Client: The target is a nonstructural protein from unclassified Microviridae: MKHAVFSVRDTCVGSFLLPMFFQNGAAAVRALGDAVNRPDKDNNFHQHPEHYQLYRVGDFDDETGMLESQVPEFLVDCQSLVR

The starting antibody Fv, numbered sequentially along each chain, is: VH: QVQLQESGPGLVKPSETLSLTCTVSGGSISSGDYVWGWIRQPPGKGLEWIGSILNIRRTNYNPSLKSRVTISVDTSKNQFSLKMNSMTAADTAVYYCARDPDEDEVEHYFGADLHFLYWGQGTLVTVSS VL: QSALTQPPSVSGAPGQRVAISCTGSSADIGRDNYVHWYQQLPRTAPKLLIYGNDKRLSGVPDRFSGSQSGTSASLVITGLQPEDEADYFCQSFIINKQAAVFGTGTKVTVL

Predicted starting complex, target first:
């Protein structure tokens, strides 16, 4: 079974955060939207949503153990997920 | 239970601006995290999403229509509206307003998905000289 | 804006099975989005039937089922009834455009 791999790009630093696994892009967007809307002074997704972008970056195959990269595919700006 | 009703002119001349209003009853347009949308259907043809508005403030538009479409809200009248500039015969269609489901009714989440549960009855707009 | 492709019509006798395909590009239907299905009776608004690829809305008969694989989705009606004669539309949501896209529609005729 292949697991989609996602990462958040920090546009202020120009780098990607540690990757995460979700079933698909919709699941990743749901999880990130919850993080964006959780109030906390130490939560940068909430404090500065305009700085973060979600990408799909690859797959992990749990039958072979292989990570498969792709050109990062933009999914959404965190600012678009603010409620 | 929320109900939606379209109103506006049935006839628009070419090059003029269409203005439609959706009146919401059985719920407040300014409450909750709902997406309010406009969808049209040319006679005998398929559905086309025009655009939507979330929480009375953030709009998203069909890229092919974006340059001539504006969706707005009047909270005092519990209404949202569609303006579409530069109408042509190709814009003749039934226009629907709609709202997405409550998250308690259907599993979904803003930004990850969009589908419409509540629909108005539709209003035919004909563009004719 | 490209619509999702559906066959213009399908037909079946009462009690038969019909299937309606819905296809798009990988951006329109794929791993990151869901496909929804609407029924439209003559001169009425569309009615949501199936959401999230395969979930029936409350009150929808279990003879309706949905599925999605690759860049394609399918609505299946088993045990076709005369009241199922309608137009059927698929719809997806394109996350990176925040835009809904409908299919071209399929007329189901009960023979």
């Amino acid at each position: 079974m292949k697991h989609a791999v996602f990462s958040v790009r920090d546009t202020c630093v120009g780098s990607f955060l540690l990757p995460m696994f979700f079933q698909n892009g919709a699941a990743a967007v749901r999880a990130l939207g919850d993080a964006v809307n959780r109030p906390d002074k130490d939560n940068n997704f909430h404090q500065h949503p305009e700085h973060y972008q979600l990408y799909r970056v690859g797959d992990f195959d749990d039958e072979t153990g292989m990570l498969e990269s792709q050109v990062p595919e933009f999914l959404v700006d965190c600012q678009s997920l603010v409620r | 239970q929320v109900q939606l009703q379209e109103s506006g002119p049935g006839l628009v001349k070419p090059s003029e601006t269409l203005s439609l209003t959706c009146t919401v009853s059985g719920g407040s347009i300014s409450s909750g995290d709902y997406v309010w949308g406009w969808i049209r259907q040319p006679p005998g043809k398929g559905l086309e999403w025009i655009g939507s508005i979330l929480n009375i403030r953030r709009t998203n538009y069909n890229p092919s229509l974006k340059s001539r479409v504006t969706i707005s809200v009047d909270t005092s009248k519990n209404q949202f509206s569609l303006k579409m500039n530069s109408m042509t015969a190709a814009d003749t269609a039934v226009y629907y307003c709609a709202r997405d489901p409550d998250e308690d009714e259907v599993e979904h989440y803003f930004g990850a998905d969009l589908h419409f549960l509540y629909w108005g009855q539709g209003t035919l707009v004909t563009v004719s000289s | 804006q490209s619509a999702l492709t559906q066959p213009p019509s399908v037909s079946g006798a009462p009690g038969q099975r019909v299937a309606i395909s819905c296809t798009g590009s990988s951006a329109d239907i794929g791993r990151d989005n869901y496909v929804h299905w609407y029924q439209q009776l003559p001169r009425t608004a569309p009615k949501l039937l199936i959401y999230g690829n395969d979930k029936r809305l409350s009150g929808v008969p279990d003879r309706f089922s949905g599925s999605q694989s690759g860049t394609s989705a399918s609505l299946v009606i088993t045990g076709l009834q005369p009241e199922d004669e309608a137009d059927y539309f698929c719809q997806s949501f394109i996350i990176n455009k925040q835009a809904a896209v409908f299919g071209t529609g399929t007329k189901v005729t009960v023979l």

Consultant: The structures and binding effects discussed here are computed estimates, not measurements.

Client: Heavy-chain A112 in CDR-H3 packs against target A26 and V29. If I introduce A112G, does binding go down?

Consultant: No, it is predicted to rise, making this the incumbent. Glycine only grazes those residues, while heavy-chain Y109 gains contact with target A26 and A27. Removing the methyl may let the loop settle closer.

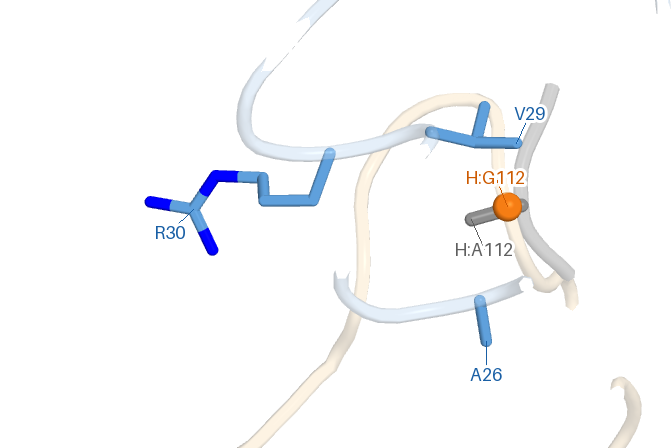
Heavy-chain A112G near target A26, V29 and R30, with the old side chain gray, the new orange and the target blue. Only one of the repeated predictions is pictured each time, with dashes for its possible hydrogen bonds; the description keeps to bonds found in a majority of the models.

Client: Heavy-chain L54 in CDR-H2 brushes target R83. Does L54I make the antibody stick better?

Consultant: Yes, modelled binding improves, so it carries forward. Isoleucine makes no lasting target contact, but heavy-chain Y109 gains a hydrogen bond to target Q23, and light-chain Y34 meets target N24. The benefit seems indirect.

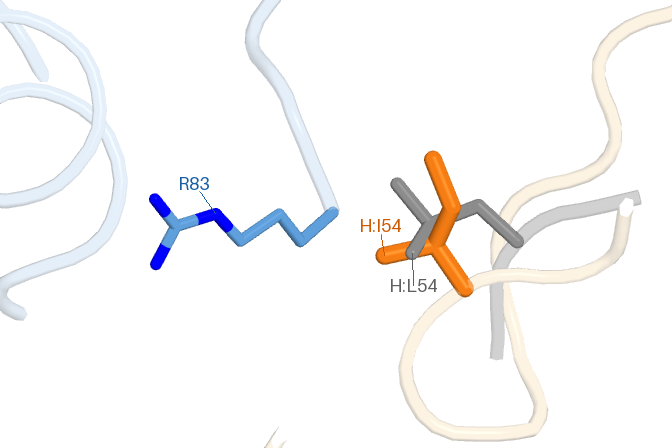
Heavy-chain L54I near target R83.

Client: Light-chain L57 in CDR-L2 has no stable target contact. Is L57P worth synthesizing for tighter binding?

Consultant: No, it is predicted to bind worse than the incumbent. Proline also stays clear of the target, so contacts do not explain the loss.

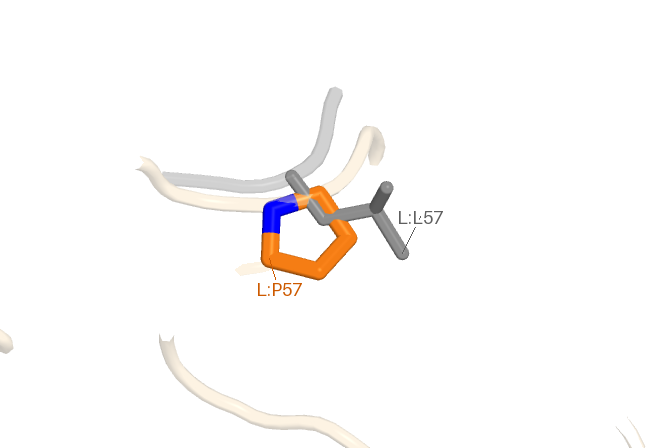
Light-chain L57P, with no target residue close enough to draw.

Client: Light-chain D32 in CDR-L1 forms a salt bridge with target R56, hydrogen-bonds to the G25 and A26 backbone, and touches L75, with the like-charged E73 nearby. Is D32W a gain-of-affinity mutation?

Consultant: No, predicted affinity falls sharply. Tryptophan rests against target A4 and R56 and makes a backbone bond to G25, but the salt bridge disappears. Bulk apparently cannot replace the charge pairing.

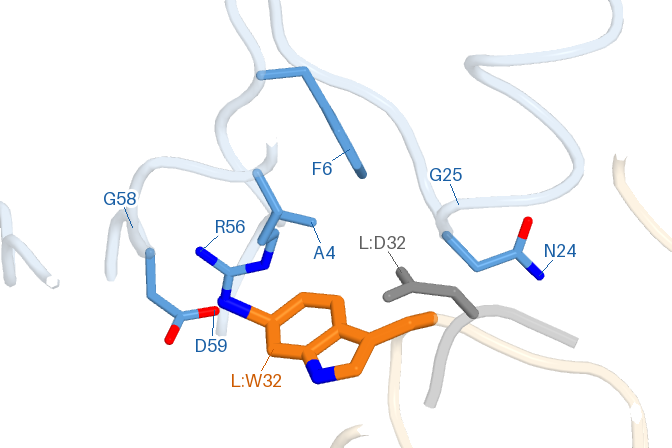
Light-chain D32W near target A4, G25 and R56.

Client: Light-chain R31 lies against target R56, despite their like charges, and pairs with D59. Light-chain D32 pairs with R56, and Q98 in CDR-L3 skims target S80 and L81. How does light-chain R31N+D32Q+Q98S affect the bound state?

Consultant: It is strongly destabilised in the prediction, and no reliable binding arrangement emerges. Removing both CDR-L1 charges is a plausible cause, though the mutations cannot be separated.

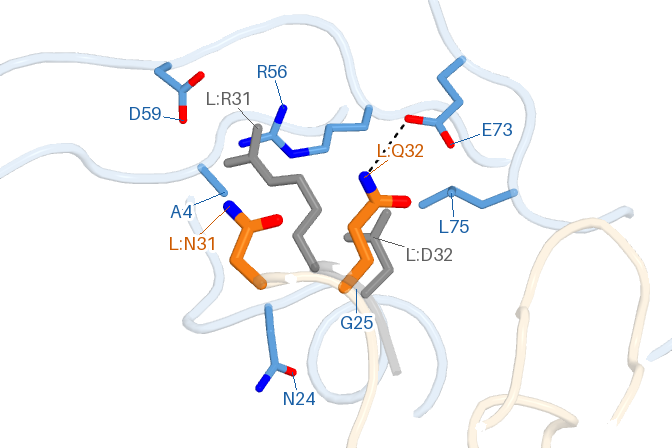
Light-chain R31N+D32Q near target R56, D59 and E73.

Client: Light-chain I95 in CDR-L3 sits against target V29 and V76. Would you expect I95V to destabilise the complex?

Consultant: Yes, I expect a less stable complex. Valine only grazes target V29, L75 and V76. Being one carbon smaller, it probably underfills this hydrophobic patch.

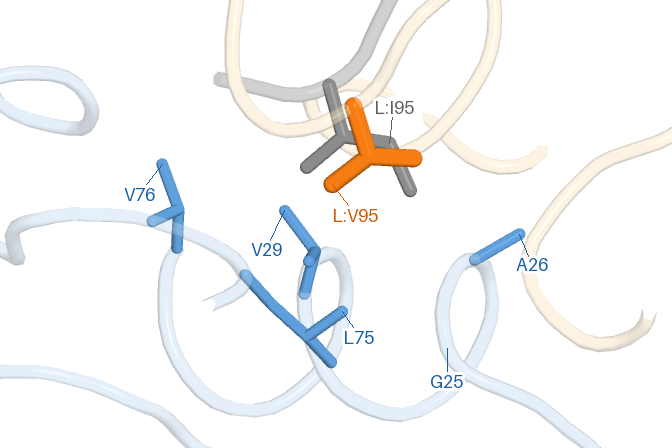
Light-chain I95V near target V29, L75 and V76.

Client: Back at light-chain D32, the partner of target R56, does binding drop with D32A?

Consultant: Yes, steeply, according to the prediction, which finds no convincing placement. Alanine adds no bulk, so the missing carboxylate is the likely problem.

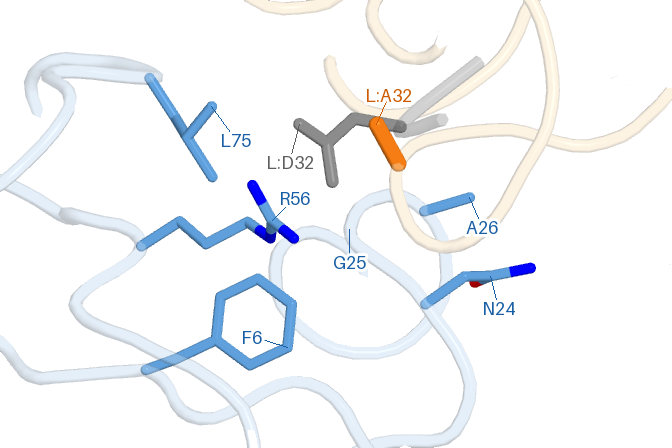
Light-chain D32A near target G25, A26 and R56.

Client: Heavy-chain R57 in CDR-H2 lightly touches target R83 in the incumbent. Does R57T improve binding?

Consultant: No, predicted binding stays roughly level, and the incumbent stands. Threonine makes the same glancing contact, suggesting that arginine contributes little here.

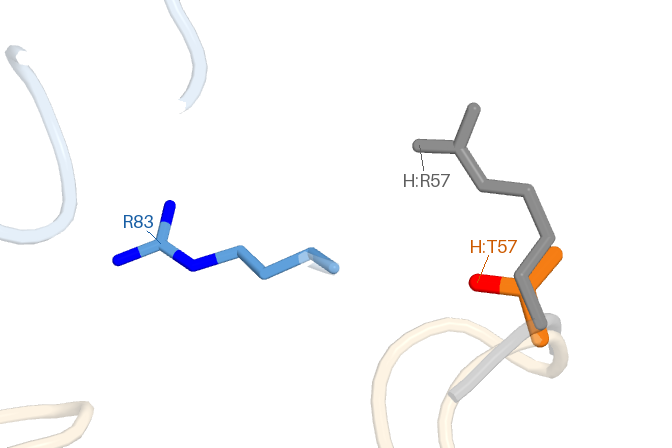
Heavy-chain R57T near target R83.

Client: In CDR-H3, heavy-chain F110 leans on target R83, while H115 makes no persistent contact. Light-chain N96 in CDR-L3 brushes target F74, L75 and V76. Is heavy-chain F110S+H115L with light-chain N96S worth making?

Consultant: Yes, predicted binding improves, and all three join the incumbent. Light-chain S96 forms a backbone-to-backbone hydrogen bond with target L75, and I95 adds contact with G25. Heavy-chain S110 grazes target R30, while L115 remains out of contact. Serine may ease CDR-L3 against the target strand, but no single mutation can take the credit.

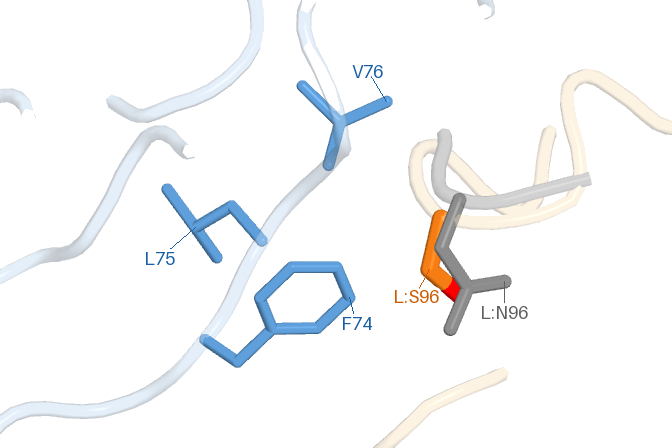
Light-chain N96S near target F74, L75 and V76.

Client: Light-chain I95 now contacts target G25, V29 and V76. Does I95Y raise affinity?

Consultant: No, computed affinity is much lower. Tyrosine contacts target A26 and V29 instead, and heavy-chain Y109 loses its packing on target A26, A27 and R30. With valine also weaker, the site seems to suit isoleucine's size and shape.

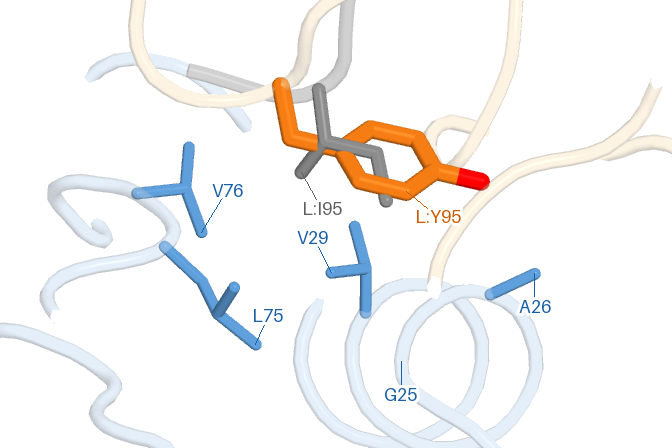
Light-chain I95Y near target A26, V29 and V76.

Client: Heavy-chain E103 in CDR-H3 lies against target R30 and forms a salt bridge with it. What does E103I do to the bound state?

Consultant: It is predicted to destabilise it. Isoleucine hardly reaches target R30 and cannot complement its charge, which probably explains the loss.

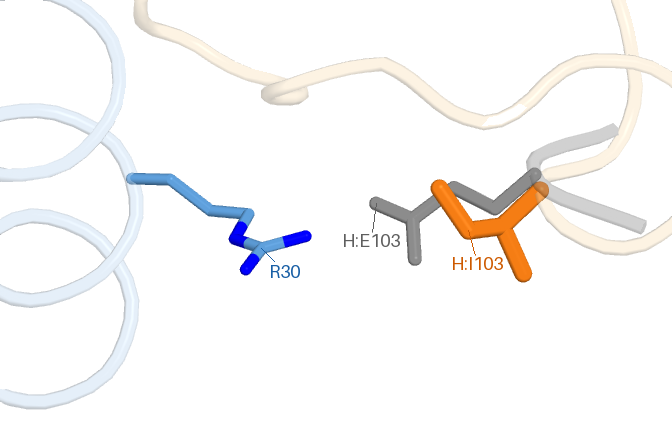
Heavy-chain E103I near target R30.

Client: Light-chain R31 contacts target R56 and pairs with D59. Would R31H alone destabilise the complex?

Consultant: Yes, severely in the prediction, with no dependable bound structure. Histidine is shorter and mostly neutral, so it probably cannot maintain the salt bridge to target D59.

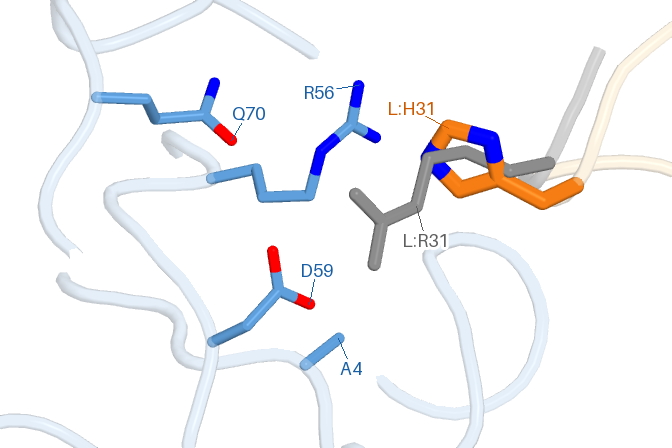
Light-chain R31H near target R56 and D59.

Client: Heavy-chain G111 in CDR-H3 grazes target V29. Light-chain D32 pairs with target R56, and Q98 skims V29, V76, S80 and L81. Does binding fall with heavy-chain G111Y plus light-chain D32M+Q98T?

Consultant: Yes, predicted binding falls a long way, and the antibody shifts. Heavy-chain Y111 reaches target L81 and R83, while light-chain T98 loses contact. Light-chain M32 makes backbone bonds and touches target R56 without a salt bridge, and heavy-chain E103 loses its bridge to R30. Losing the aspartate is a likely contributor, though it is not isolated here.

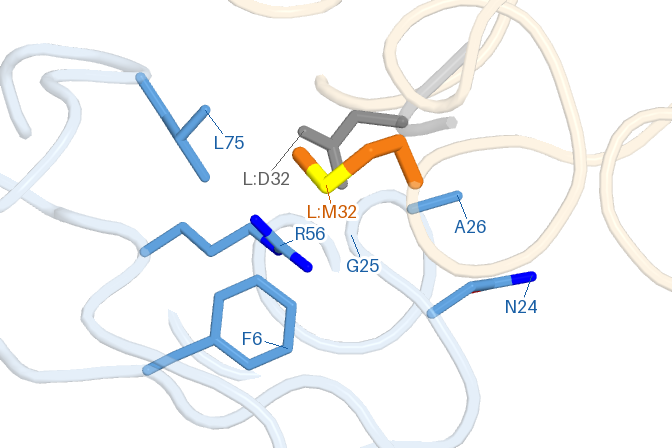
Light-chain D32M near target G25, A26 and R56.

Client: Heavy-chain G112 just brushes target A26, V29 and R30. Does G112Y give a better grip?

Consultant: No, modelled binding is far worse. Tyrosine contacts target V29, R30, L81 and R83 and hydrogen-bonds to G33 and N37. However, heavy-chain E103 loses its salt bridge and Y109 leaves target A26. Since glycine also beats alanine, a side chain here probably displaces more useful contacts.

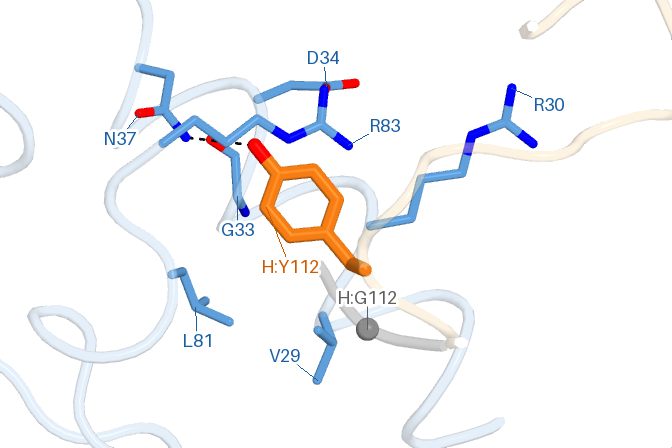
Heavy-chain G112Y near target V29, R30, G33 and N37, with the old binder laid onto the new pose.

Client: Heavy-chain S110 grazes target R30. Light-chain S96 bonds to the backbone of target L75, and Q98 skims V29, V76, S80 and L81. Is heavy-chain S110D with light-chain S96L+Q98T worth synthesizing?

Consultant: No, it is expected to bind much worse, and no credible binding position emerges. Leucine might crowd the target strand, but the cause remains unresolved.

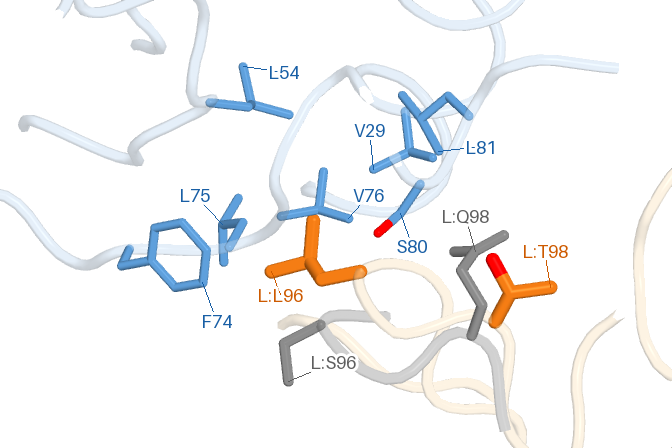
Light-chain S96L+Q98T near target F74, L75 and V76, with the variant laid onto the earlier design's pose.

Client: Light-chain D32 still holds target G25, A26 and R56. Is the similarly sized D32L a gain-of-affinity mutation?

Consultant: No, predicted affinity drops greatly. Leucine makes no lasting contact and the antibody moves, with heavy-chain E107 replacing E103 as the partner of target R30. Similar size evidently does not suffice without the polar, charged group.

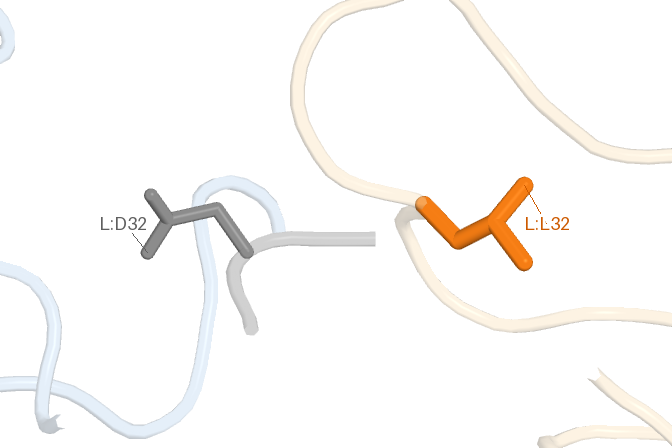
Light-chain D32L, with the old binder laid onto the new pose and no target residue close enough to draw.

Client: Heavy-chain Y109 hydrogen-bonds to target Q23 and covers A26, A27 and R30. Heavy-chain I54 and S110 brush target R83 and R30, respectively. How would you characterise heavy-chain I54W+Y109A+S110T?

Consultant: The modelled bound state is destabilised. Tryptophan packs against target R83 and threonine still grazes R30, but alanine keeps only the R30 contact. Losing the tyrosine may outweigh the added packing, though this trial cannot establish that.

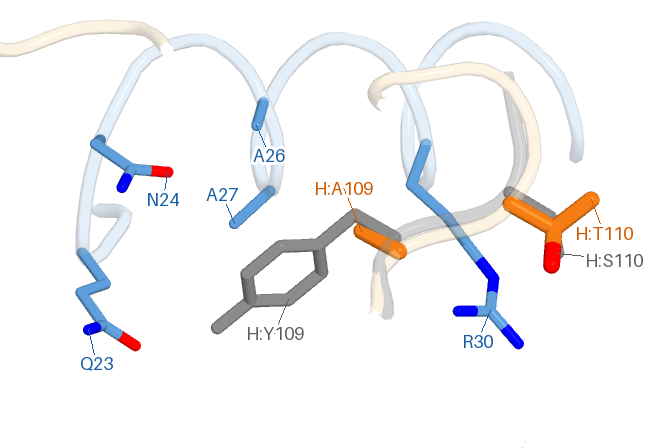
Heavy-chain Y109A+S110T near target Q23, A26, A27 and R30.

Client: With heavy-chain Y109 spanning target Q23, A26, A27 and R30, S110 grazing R30, and light-chain D32 paired with R56, would heavy-chain Y109H+S110G plus light-chain D32N destabilise the complex?

Consultant: Yes, a large loss of stability is predicted. Heavy-chain H109 scarcely touches target R30, and G110 loses contact. Light-chain N32 hydrogen-bonds to target R56 and E73 but forms no salt bridge. The lost charge and reduced aromatic packing could both contribute.

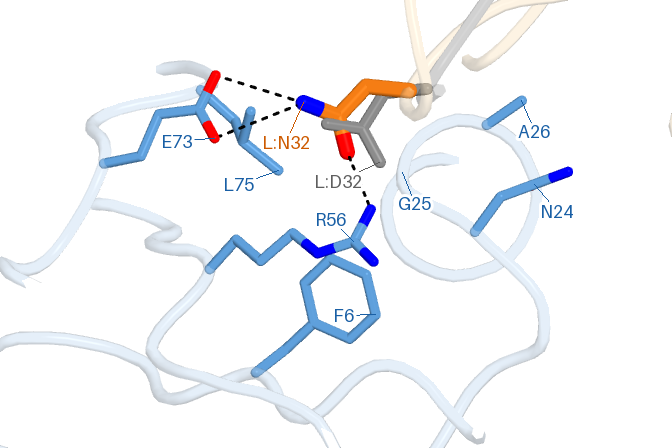
Light-chain D32N near target G25, R56 and E73.

Client: Which design comes out best overall?

Consultant: The incumbent, carrying heavy-chain L54I+F110S+A112G+H115L and light-chain N96S. It is predicted to bind far better than the start, with moderate confidence in its interface.

Its sequence is: VH: QVQLQESGPGLVKPSETLSLTCTVSGGSISSGDYVWGWIRQPPGKGLEWIGSIINIRRTNYNPSLKSRVTISVDTSKNQFSLKMNSMTAADTAVYYCARDPDEDEVEHYSGGDLLFLYWGQGTLVTVSS VL: QSALTQPPSVSGAPGQRVAISCTGSSADIGRDNYVHWYQQLPRTAPKLLIYGNDKRLSGVPDRFSGSQSGTSASLVITGLQPEDEADYFCQSFIISKQAAVFGTGTKVTVL

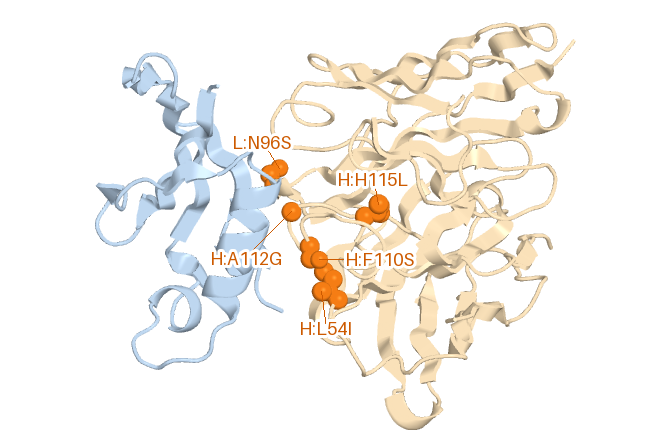
The final complex, with the target pale blue, the binder pale orange and side chains that differ from the start as orange spheres.

Client: What does this target want from a binder?

Consultant: The predictions favor complementary charges: light-chain R31 for target D59, light-chain D32 for target R56 and the nearby backbone, and heavy-chain E103 for target R30. They also favor isoleucine at light-chain 95 against target V29 and V76, and glycine at heavy-chain 112 beside the target helix.

Heavy-chain Y109 along that helix and light-chain S96 against target L75 look useful, although their evidence comes from combined mutations. Heavy-chain R58 and light-chain Y34 add contacts near target R83 and N24, respectively, but are never varied. Heavy-chain I54 seems to help indirectly, and heavy-chain 57 tolerates threonine.

The predictions argue against removing those paired charges, resizing light-chain I95, adding bulk at heavy-chain 112 or placing proline at light-chain 57.